# Substitutions in a minibinder against a Pedobacter RidA family protein

Our target is a RidA family protein from Pedobacter.

Target sequence: MKKISITAIAILFSIASYAQNLNDKPFSAFREAGGLIFLSGQVGVPAPSFDQEVNQVFEKINTILISAGSSMDKIITVTVYLKDFGQYAKFNTLYKNYFKPPFPSRTCIGIAHLPQKASVEITVTARK

Starting binder sequence: MEQIADVGDIEMRIIYSENFIILKLISRKSGKTYSTAITSADEAVRKFLELLEKLEEMLEADQ

Folding the sequences together gives this model.
Amino acid sequence: MKKISITAIAILFSIASYAQNLNDKPFSAFREAGGLIFLSGQVGVPAPSFDQEVNQVFEKINTILISAGSSMDKIITVTVYLKDFGQYAKFNTLYKNYFKPPFPSRTCIGIAHLPQKASVEITVTARK
Amino acid sequence: MEQIADVGDIEMRIIYSENFIILKLISRKSGKTYSTAITSADEAVRKFLELLEKLEEMLEADQ
Repeated sequence: MKKISITAIAILFSIASYAQNLNDKPFSAFREAGGLIFLSGQVGVPAPSFDQEVNQVFEKINTILISAGSSMDKIITVTVYLKDFGQYAKFNTLYKNYFKPPFPSRTCIGIAHLPQKASVEITVTARK
Repeated sequence: MEQIADVGDIEMRIIYSENFIILKLISRKSGKTYSTAITSADEAVRKFLELLEKLEEMLEADQ
């Protein structure tokens, strides 16, 4: 079927209009070099709980990796920024669910502030 | 910010992030999902058209 409704055209226009600004942002979603994919750090949107915020971040990471021709199992290193380091043990419990052993290398640090009032920011580097 | 549209039992969700756009389909019937990202302006039309093709496939599968 190849019928484009008025609603689909309106959504496409919104997507195309927003997408024109992607090349003007001061950072890319990811960059590729040497067989590796380097992602910008991802934060969640405001969420009712820390658990939901962590899940949003990993869903974003997963979607970007797949779009770039990679996958979660190809992640080799992870950097984690936590606003409330009292959440470290809870974060580790959640974190394990997104990977299978062997786990990526990791840095996890506490920080004062994140953009968009986020509680967690995560960046990854993955093989292509 | 998001746009949400329903087609039959399939939810289409467009999620606008700072430096990418997520296109997502969720079947309420089967629980199957499809996700992709637009990371540059030149792939926006192609990725949306692919999303519409996937939507049609998911609608047929849900019958």

Nothing here rests on binding measurements; every structure and every effect is a prediction.

1. We begin with Asn19Gln, in a binder loop. Asn19 lies against the target's Phe27 and Ala29 and hydrogen-bonds to the backbone of Ser28. All told, the variant is predicted to bind no differently, so the starting design remains the running best. Gln19 keeps Phe27 but now hydrogen-bonds to the target's Gln42 and the backbone of Gly41. The longer amide seems to trade one set of partners for a comparable one.

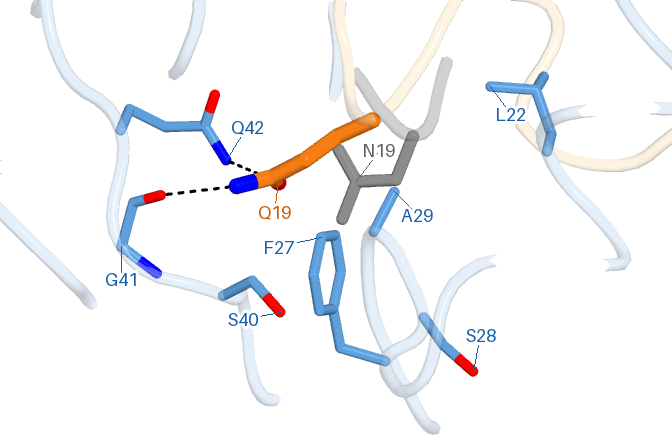
Asn19Gln near target Phe27, Ser28, Gly41 and Gln42, with the old side chain gray, the new one orange and target residues blue. The close-ups each come from a single predicted structure, whose polar contacts are dashed; some don't hold up in repeat predictions, and the text doesn't count them.

2. Now Tyr16Trp, on the binder's second strand, where tyrosine rests on the target's helical Ser14, Ile15 and Tyr18. Taken alone, this substitution is expected to weaken binding, and we drop it. Tryptophan touches the same residues, but the binder's Ile14 loses target Ile11 and Ile15. The larger ring may disturb the neighboring packing, though that need not be the cause.

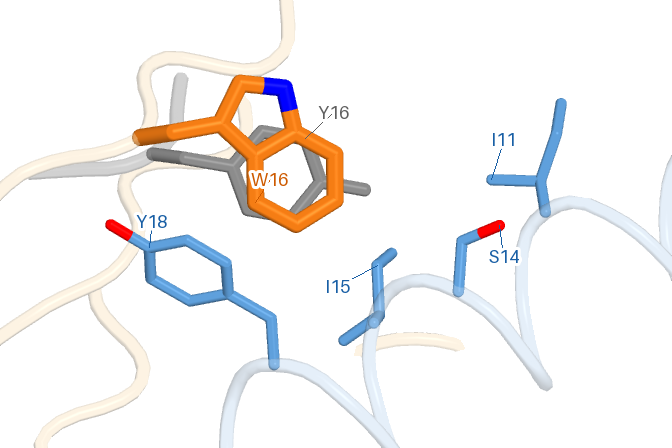
Tyr16Trp beside target Ile11, Ser14, Ile15 and Tyr18.

3. Glu56Asp shortens an acidic side chain on the binder's helix that has no lasting contact with the target. After this substitution, predicted affinity is level with the running best, so Glu56 stays. Aspartate forms a salt bridge with the target's Lys2. An ion pair so near a chain end may be too mobile to add much.

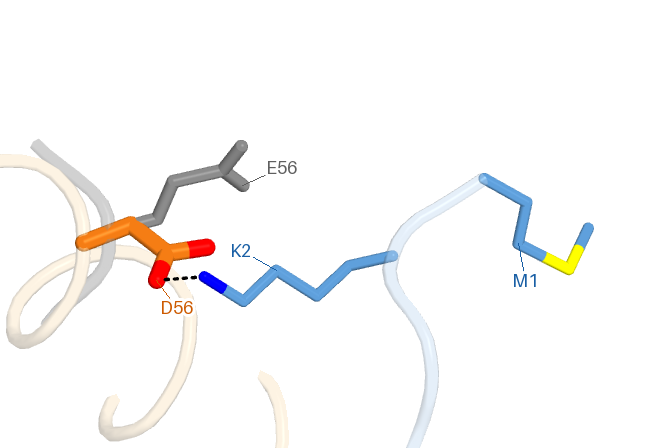
Glu56Asp beside target Met1 and Lys2.

4. Tyr16Leu replaces the ring lying on target Ser14, Ile15 and Tyr18 with a branched aliphatic group. The computed verdict is weaker binding, and tyrosine stays. Leucine reaches only Tyr18, and the binder's Ile14 loses target Ile11. Hydrophobicity alone is apparently insufficient; covering this helix probably takes a broad side chain.

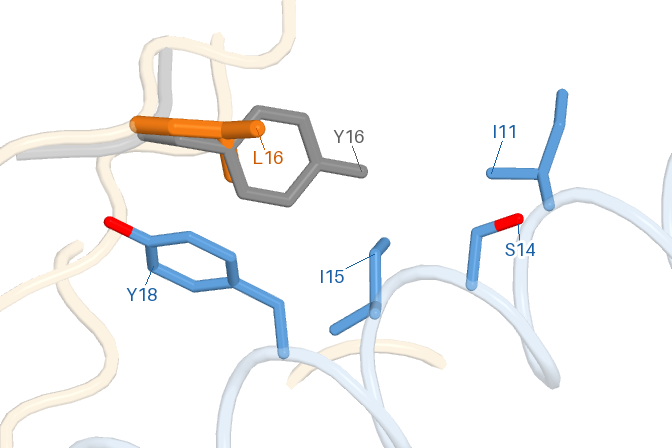
Tyr16Leu with target Ile11, Ser14, Ile15 and Tyr18.

5. Lys47His+Glu56Tyr alters the binder's helix. Lys47 hydrogen-bonds to target Ser67, while Glu56 has no regular partner. Overall, the variant is predicted to bind more weakly and is set aside. His47 makes no persistent contact, and Tyr56 leans on target Lys2. Losing lysine's reach to Ser67 could be the cost, but we cannot separate the two substitutions.

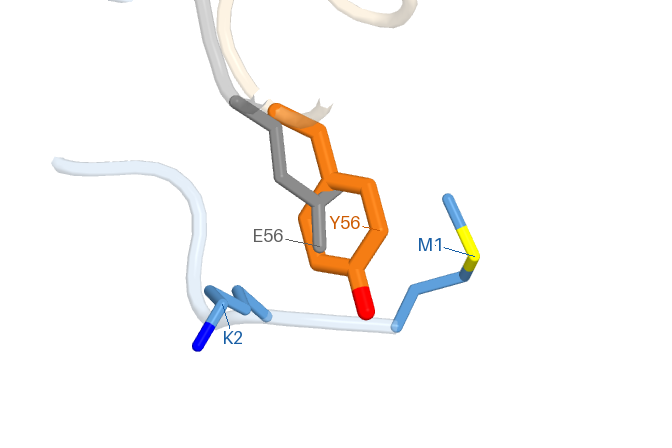
Glu56Tyr beside target Met1 and Lys2.

6. Next comes Leu23Ile+Lys24Arg+Ala44Arg+Phe48Leu. On the third strand, Leu23 grazes target Ile15 and Lys24 grazes Glu59. On the helix, Ala44 brushes target Ile15, Ala16 and Ala19, while Phe48 sits on Ile11, Leu12 and Ile15. Taken together, these are expected to bind about as tightly as the running best, and none is kept. Ile23 now meets target Ile15, Arg24 forms a salt bridge with Glu59, and Arg44 lies along Ala19 and Gln20. Leu48 touches target Ile15 and Ala16 but gives up Ile11 and Leu12, so gains and losses may cancel.

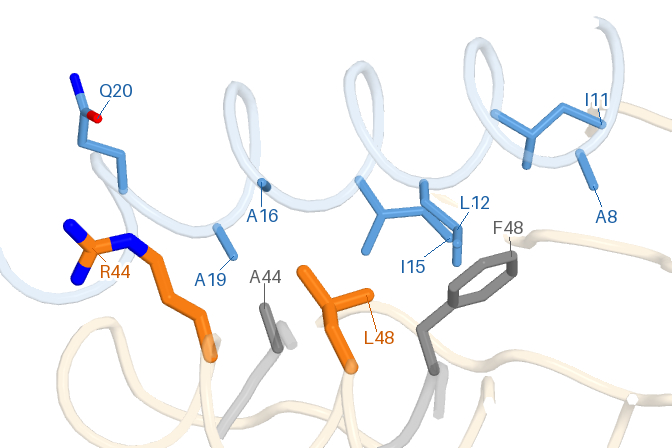
Phe48Leu and Ala44Arg among target Ile11, Leu12, Ile15, Ala16, Ala19 and Gln20.

7. Tyr16Thr puts a small, strand-favoring residue in place of the ring against target Ser14, Ile15 and Tyr18. With this substitution, the binder shows a large predicted loss in affinity, and we discard it. No reliable bound arrangement emerges, so there are no new contacts to read. Threonine is presumably too short to cover the patch, which suggests that the ring helps seat the whole binder.

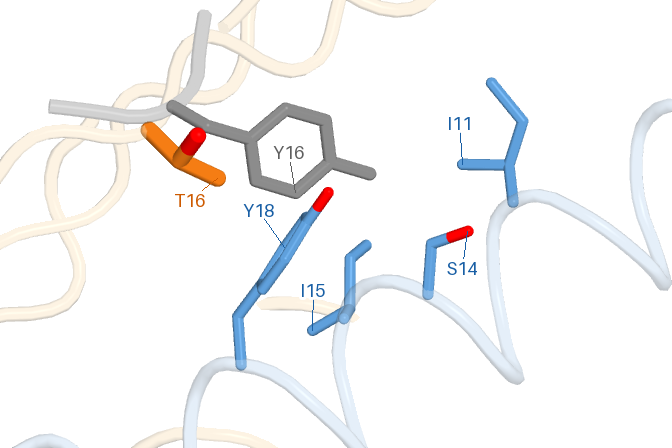
Tyr16Thr with target Ile11, Ser14, Ile15 and Tyr18.

8. Ser17Glu changes the next residue along the strand, whose contact is a backbone hydrogen bond to target Tyr18. The modelled verdict is improved binding, and this becomes the running best. Glu17 keeps that bond and reaches the target's Lys60 to form a salt bridge. The binder's Ser35 also gains a hydrogen bond to target Thr63, and its Asn19 one to the Phe27 backbone. The likely benefit is a complementary charge, added without disturbing the backbone contact.

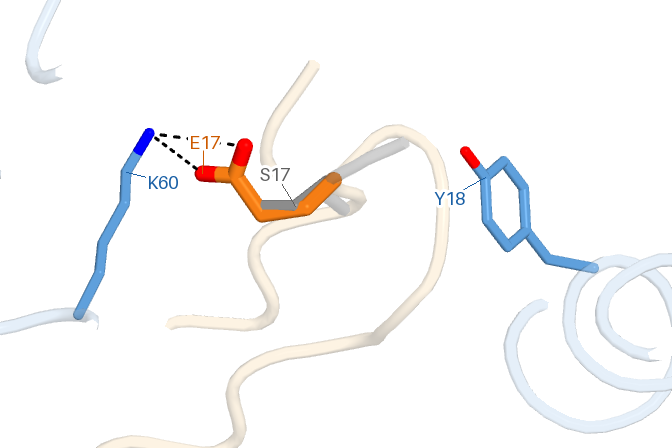
Ser17Glu with target Tyr18 and Lys60.

9. Ala37Pro falls on the fourth strand, where alanine only skims target Thr63 and Ser67. On balance, the variant is predicted to bind more weakly, so alanine stays. Proline presses against both residues, but the binder's Thr39 loses target Phe30 and its Asn19 loses the bond to the Phe27 backbone. With no backbone NH and little flexibility, proline may distort the strand.

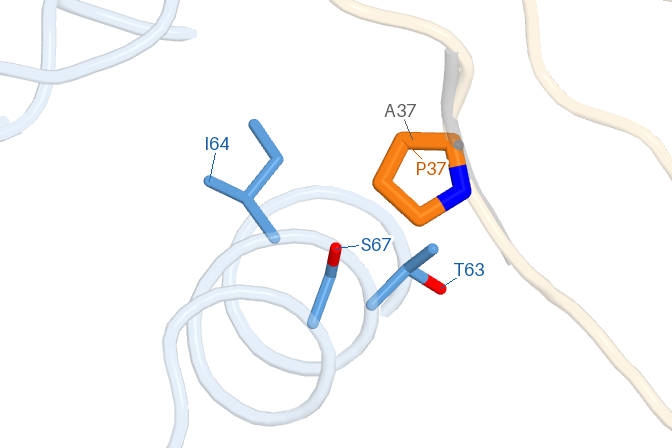
Ala37Pro beside target Thr63, Ile64 and Ser67.

10. Consider Glu17Ser+Asn19Asp+Ala37Val+Ala41Leu. Glu17 bonds to target Tyr18 and Lys60, while Asn19 touches Lys25 and Phe27 and bonds to the backbone of Phe27 and Ser28. Ala37 skims target Thr63 and Ser67, and Ala41, on the binder's helix, touches Ala19. As a set, these are expected to bind less tightly than the running best and are dropped. Val37 and Leu41 make fuller contact, but Ser17 loses the salt bridge and Asp19 hardly engages the target. Undoing trial 8 probably contributes, as may aspartate's inability to donate a side-chain hydrogen bond.

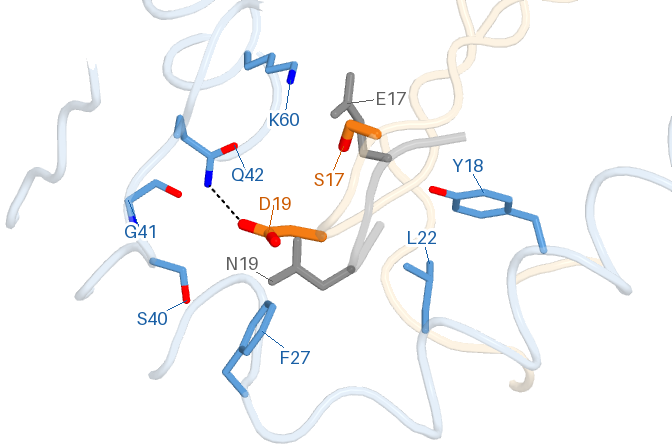
Asn19Asp and Glu17Ser with target Tyr18, Phe27, Gln42 and Lys60.

11. Tyr16Trp+Phe20Leu changes two aromatic residues. Tyr16 currently rests on target Ser14 and Tyr18, and Phe20, on the third strand, meets Ala29, Gln42 and Ile64. After these substitutions, predicted affinity falls, and neither is kept. Trp16 adds target Ile15 as the binder's Ile14 loses it, and Leu20 no longer reaches Gln42. Tryptophan was unfavorable in trial 2, so we cannot assign the loss to leucine.

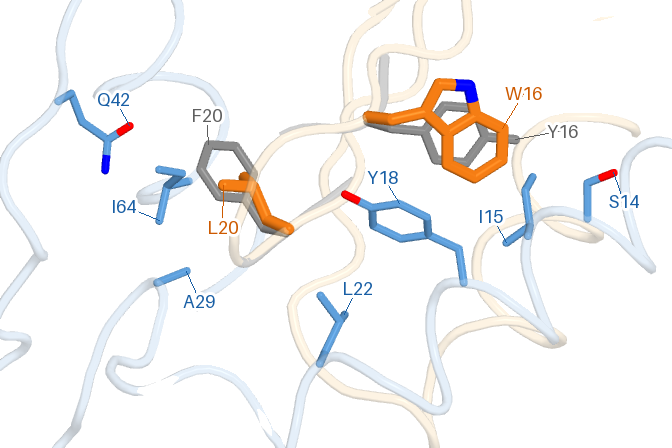
Phe20Leu and Tyr16Trp with target Ser14, Ile15, Tyr18, Ala29, Gln42 and Ile64.

12. Now take Ala5Leu+Asn19Gln+Phe20Met+Asp42Glu. Ala5, on the first strand, brushes target Ile11. Asn19 engages target Lys25, Phe27 and Ser28, and Phe20 meets Ala29, Gln42 and Ile64. Asp42, on the binder's helix, has no consistent partner. The computed verdict is stronger binding, and all four enter the running best. Leu5 reaches target Thr7, Gln19 bonds to Gln42 and the Gly41 backbone, Met20 lies on Lys60 and Ile64, and Glu42 hydrogen-bonds to Asn23. Longer or more flexible side chains may fit these sites better, but none earns individual credit; Asn19Gln alone made no evident difference earlier.

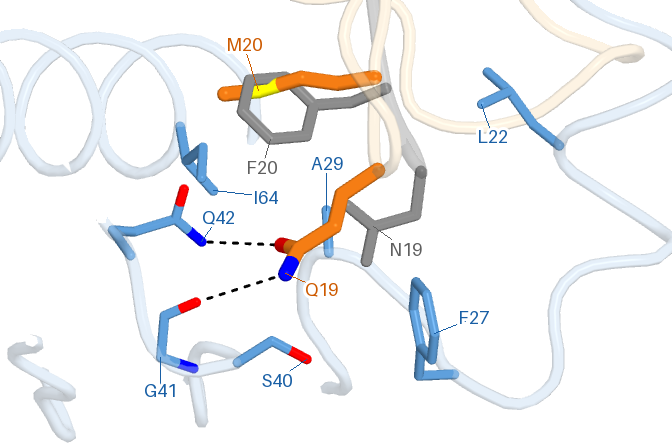
Asn19Gln and Phe20Met with target Phe27, Ala29, Gly41, Gln42 and Ile64.

13. We turn to Glu17Lys+Ala41Tyr+Glu42Leu+Val45Ile. Glu17 bonds to target Tyr18 and Lys60, Ala41 contacts Ala19, Gln20 and Asn23, Glu42 bonds to Asn23, and the helical Val45 grazes Leu12. All told, the variant is predicted to bind far more weakly, and we discard it. Tyr41 spreads onto target Ala16 and Ile45 still only grazes Leu12, while Lys17 loses the salt bridge and Leu42 loses Asn23. Placing a positive charge near target Lys60 is a plausible culprit, though it is not tested separately.

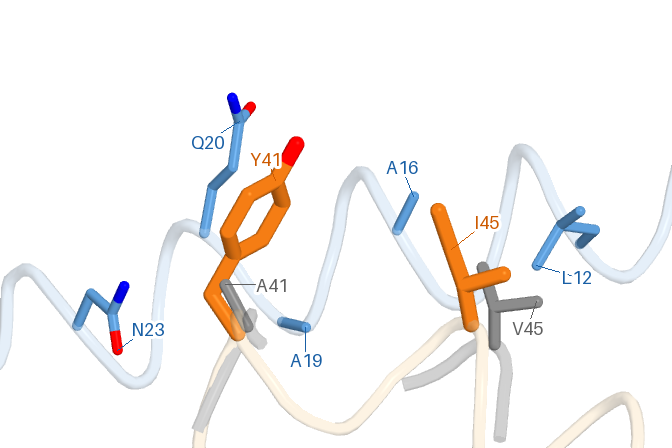
Ala41Tyr and Val45Ile with target Leu12, Ala16, Ala19, Gln20 and Asn23.

14. In Gln3Asn+Tyr16Trp, the first strand's Gln3 just brushes target Ile11 and Ser14, while Tyr16 covers Ser14, Ile15 and Tyr18. Together, the pair is expected to bind about as tightly as the running best, which we retain. Asn3 has no stable contact, and Trp16 keeps tyrosine's partners. The binder's Ile14 loses its packing just as in trial 2, yet without an evident penalty. Tryptophan's effect seems to depend on the surrounding sequence, in a way the contacts do not explain.

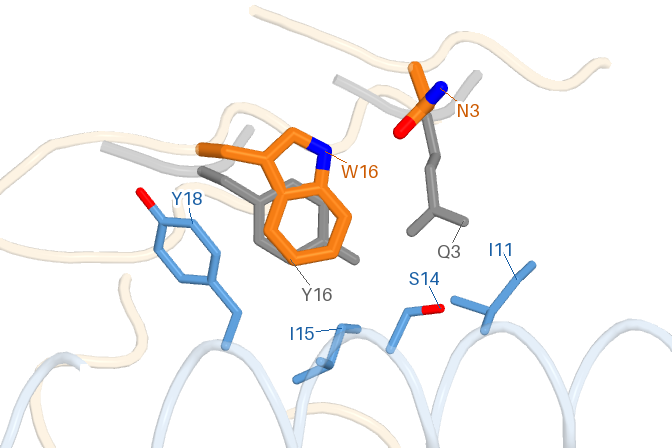
Tyr16Trp and Gln3Asn with target Ile11, Ser14, Ile15 and Tyr18.

15. Next is Tyr16His+Glu17His+Leu23Ile+Glu42Leu. Tyr16 covers target Ser14, Ile15 and Tyr18, Glu17 bonds to Tyr18 and Lys60, Leu23 grazes Ile15, and Glu42 bonds to Asn23. After these substitutions, predicted affinity drops sharply, and none is carried forward. The complex cannot be modelled with confidence. A smaller, more polar ring at 16 and the removal of both acidic side chains could each contribute.

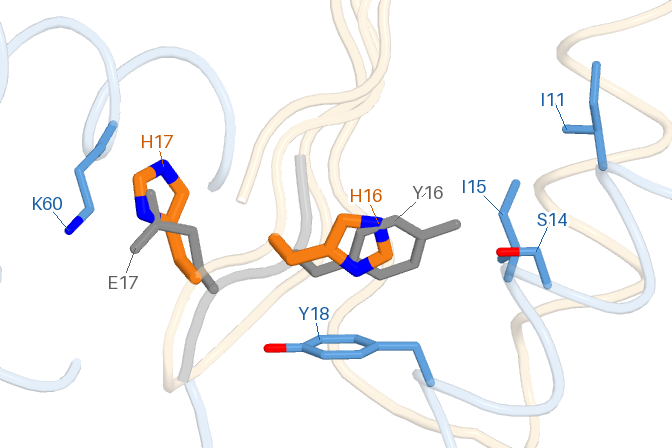
Tyr16His and Glu17His with target Ser14, Ile15, Tyr18 and Lys60.

16. Gln3Glu adds a charge where glutamine lightly touches target Ile11 and Ser14. The modelled verdict is that binding holds steady, so glutamine stays. Glutamate makes the same faint contacts, which suggests that this position is too peripheral for the charge to matter.

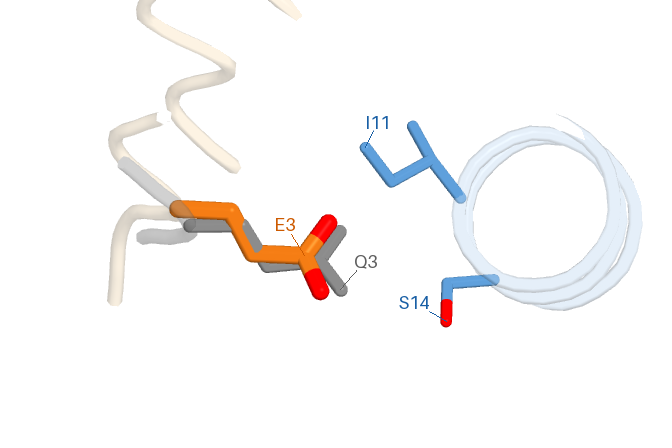
Gln3Glu beside target Ile11 and Ser14.

17. Ile14Asp changes a second-strand residue that nestles against target Ile11 and Ile15. The variant is predicted to bind more weakly, and isoleucine stays. Aspartate scarcely touches either residue, and the binder's Ser35 loses its bond to target Thr63. A short, charged side chain probably suits this hydrophobic face poorly, since nothing there repays it for shedding water.

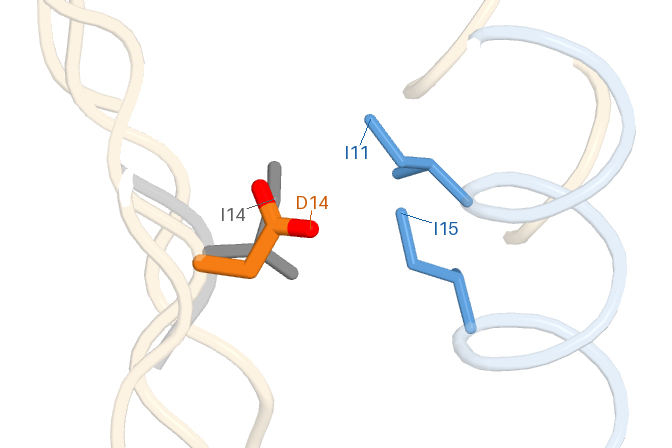
Ile14Asp beside target Ile11 and Ile15.

18. Glu11Arg+Ser40Asn alters the second strand and a loop. Glu11 has no lasting target contact, and Ser40 skims target Ala19, Leu22 and Asn23. Taken together, these are expected to bind more tightly, and the pair joins the running best. Arg11 still has no partner, and Asn40 skims the same residues. Elsewhere, the binder's Glu18 gains a hydrogen bond to target Gln116, and its Ile21 reaches Leu22. The effect may be indirect, since the substituted residues' own contacts do not account for it.

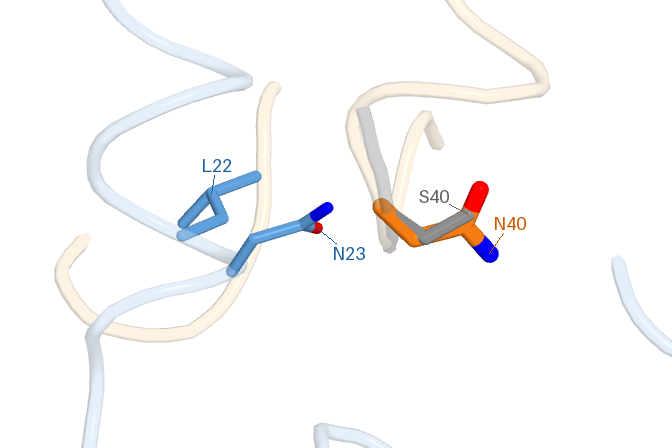
Ser40Asn beside target Leu22 and Asn23.

The best design overall carries Ala5Leu+Glu11Arg+Ser17Glu+Asn19Gln+Phe20Met+Ser40Asn+Asp42Glu. It is predicted to bind far more strongly than the starting design, with a confidently modelled interface.

Final binder sequence: MEQILDVGDIRMRIIYEEQMIILKLISRKSGKTYSTAITNAEEAVRKFLELLEKLEEMLEADQ

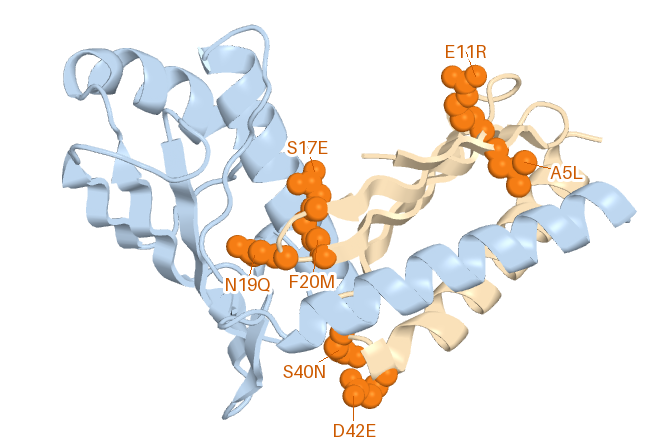
The whole final complex, with the target pale blue, the binder pale orange and side chains that differ from the start as orange spheres.

So what does this target want? The predictions favor hydrophobic cover along its helical face from Thr7 to Leu22, supplied by the binder's Leu5, Ile14, Tyr16, Ile21 and Phe48. Position 14 appears to need a nonpolar side chain and position 16 a broad aromatic one, with tyrosine more dependable than tryptophan.

Around that core, they favor well-placed polar partners. The clearest is glutamate at binder position 17, opposite target Lys60. The binder's Gln19 bonds to target Gly41 and Gln42, its Glu42 bonds to Asn23, and its Met20 lies on Lys60 and Ile64, although these are supported only as part of a group.

The predictions argue against leucine or threonine at binder position 16, aspartate at 14, proline at 37, and giving up the negative charge at 17. Added contact is not enough in itself: neither a salt bridge to the target's Lys2 nor the combinations with bulkier residues at binder position 41 improve predicted binding.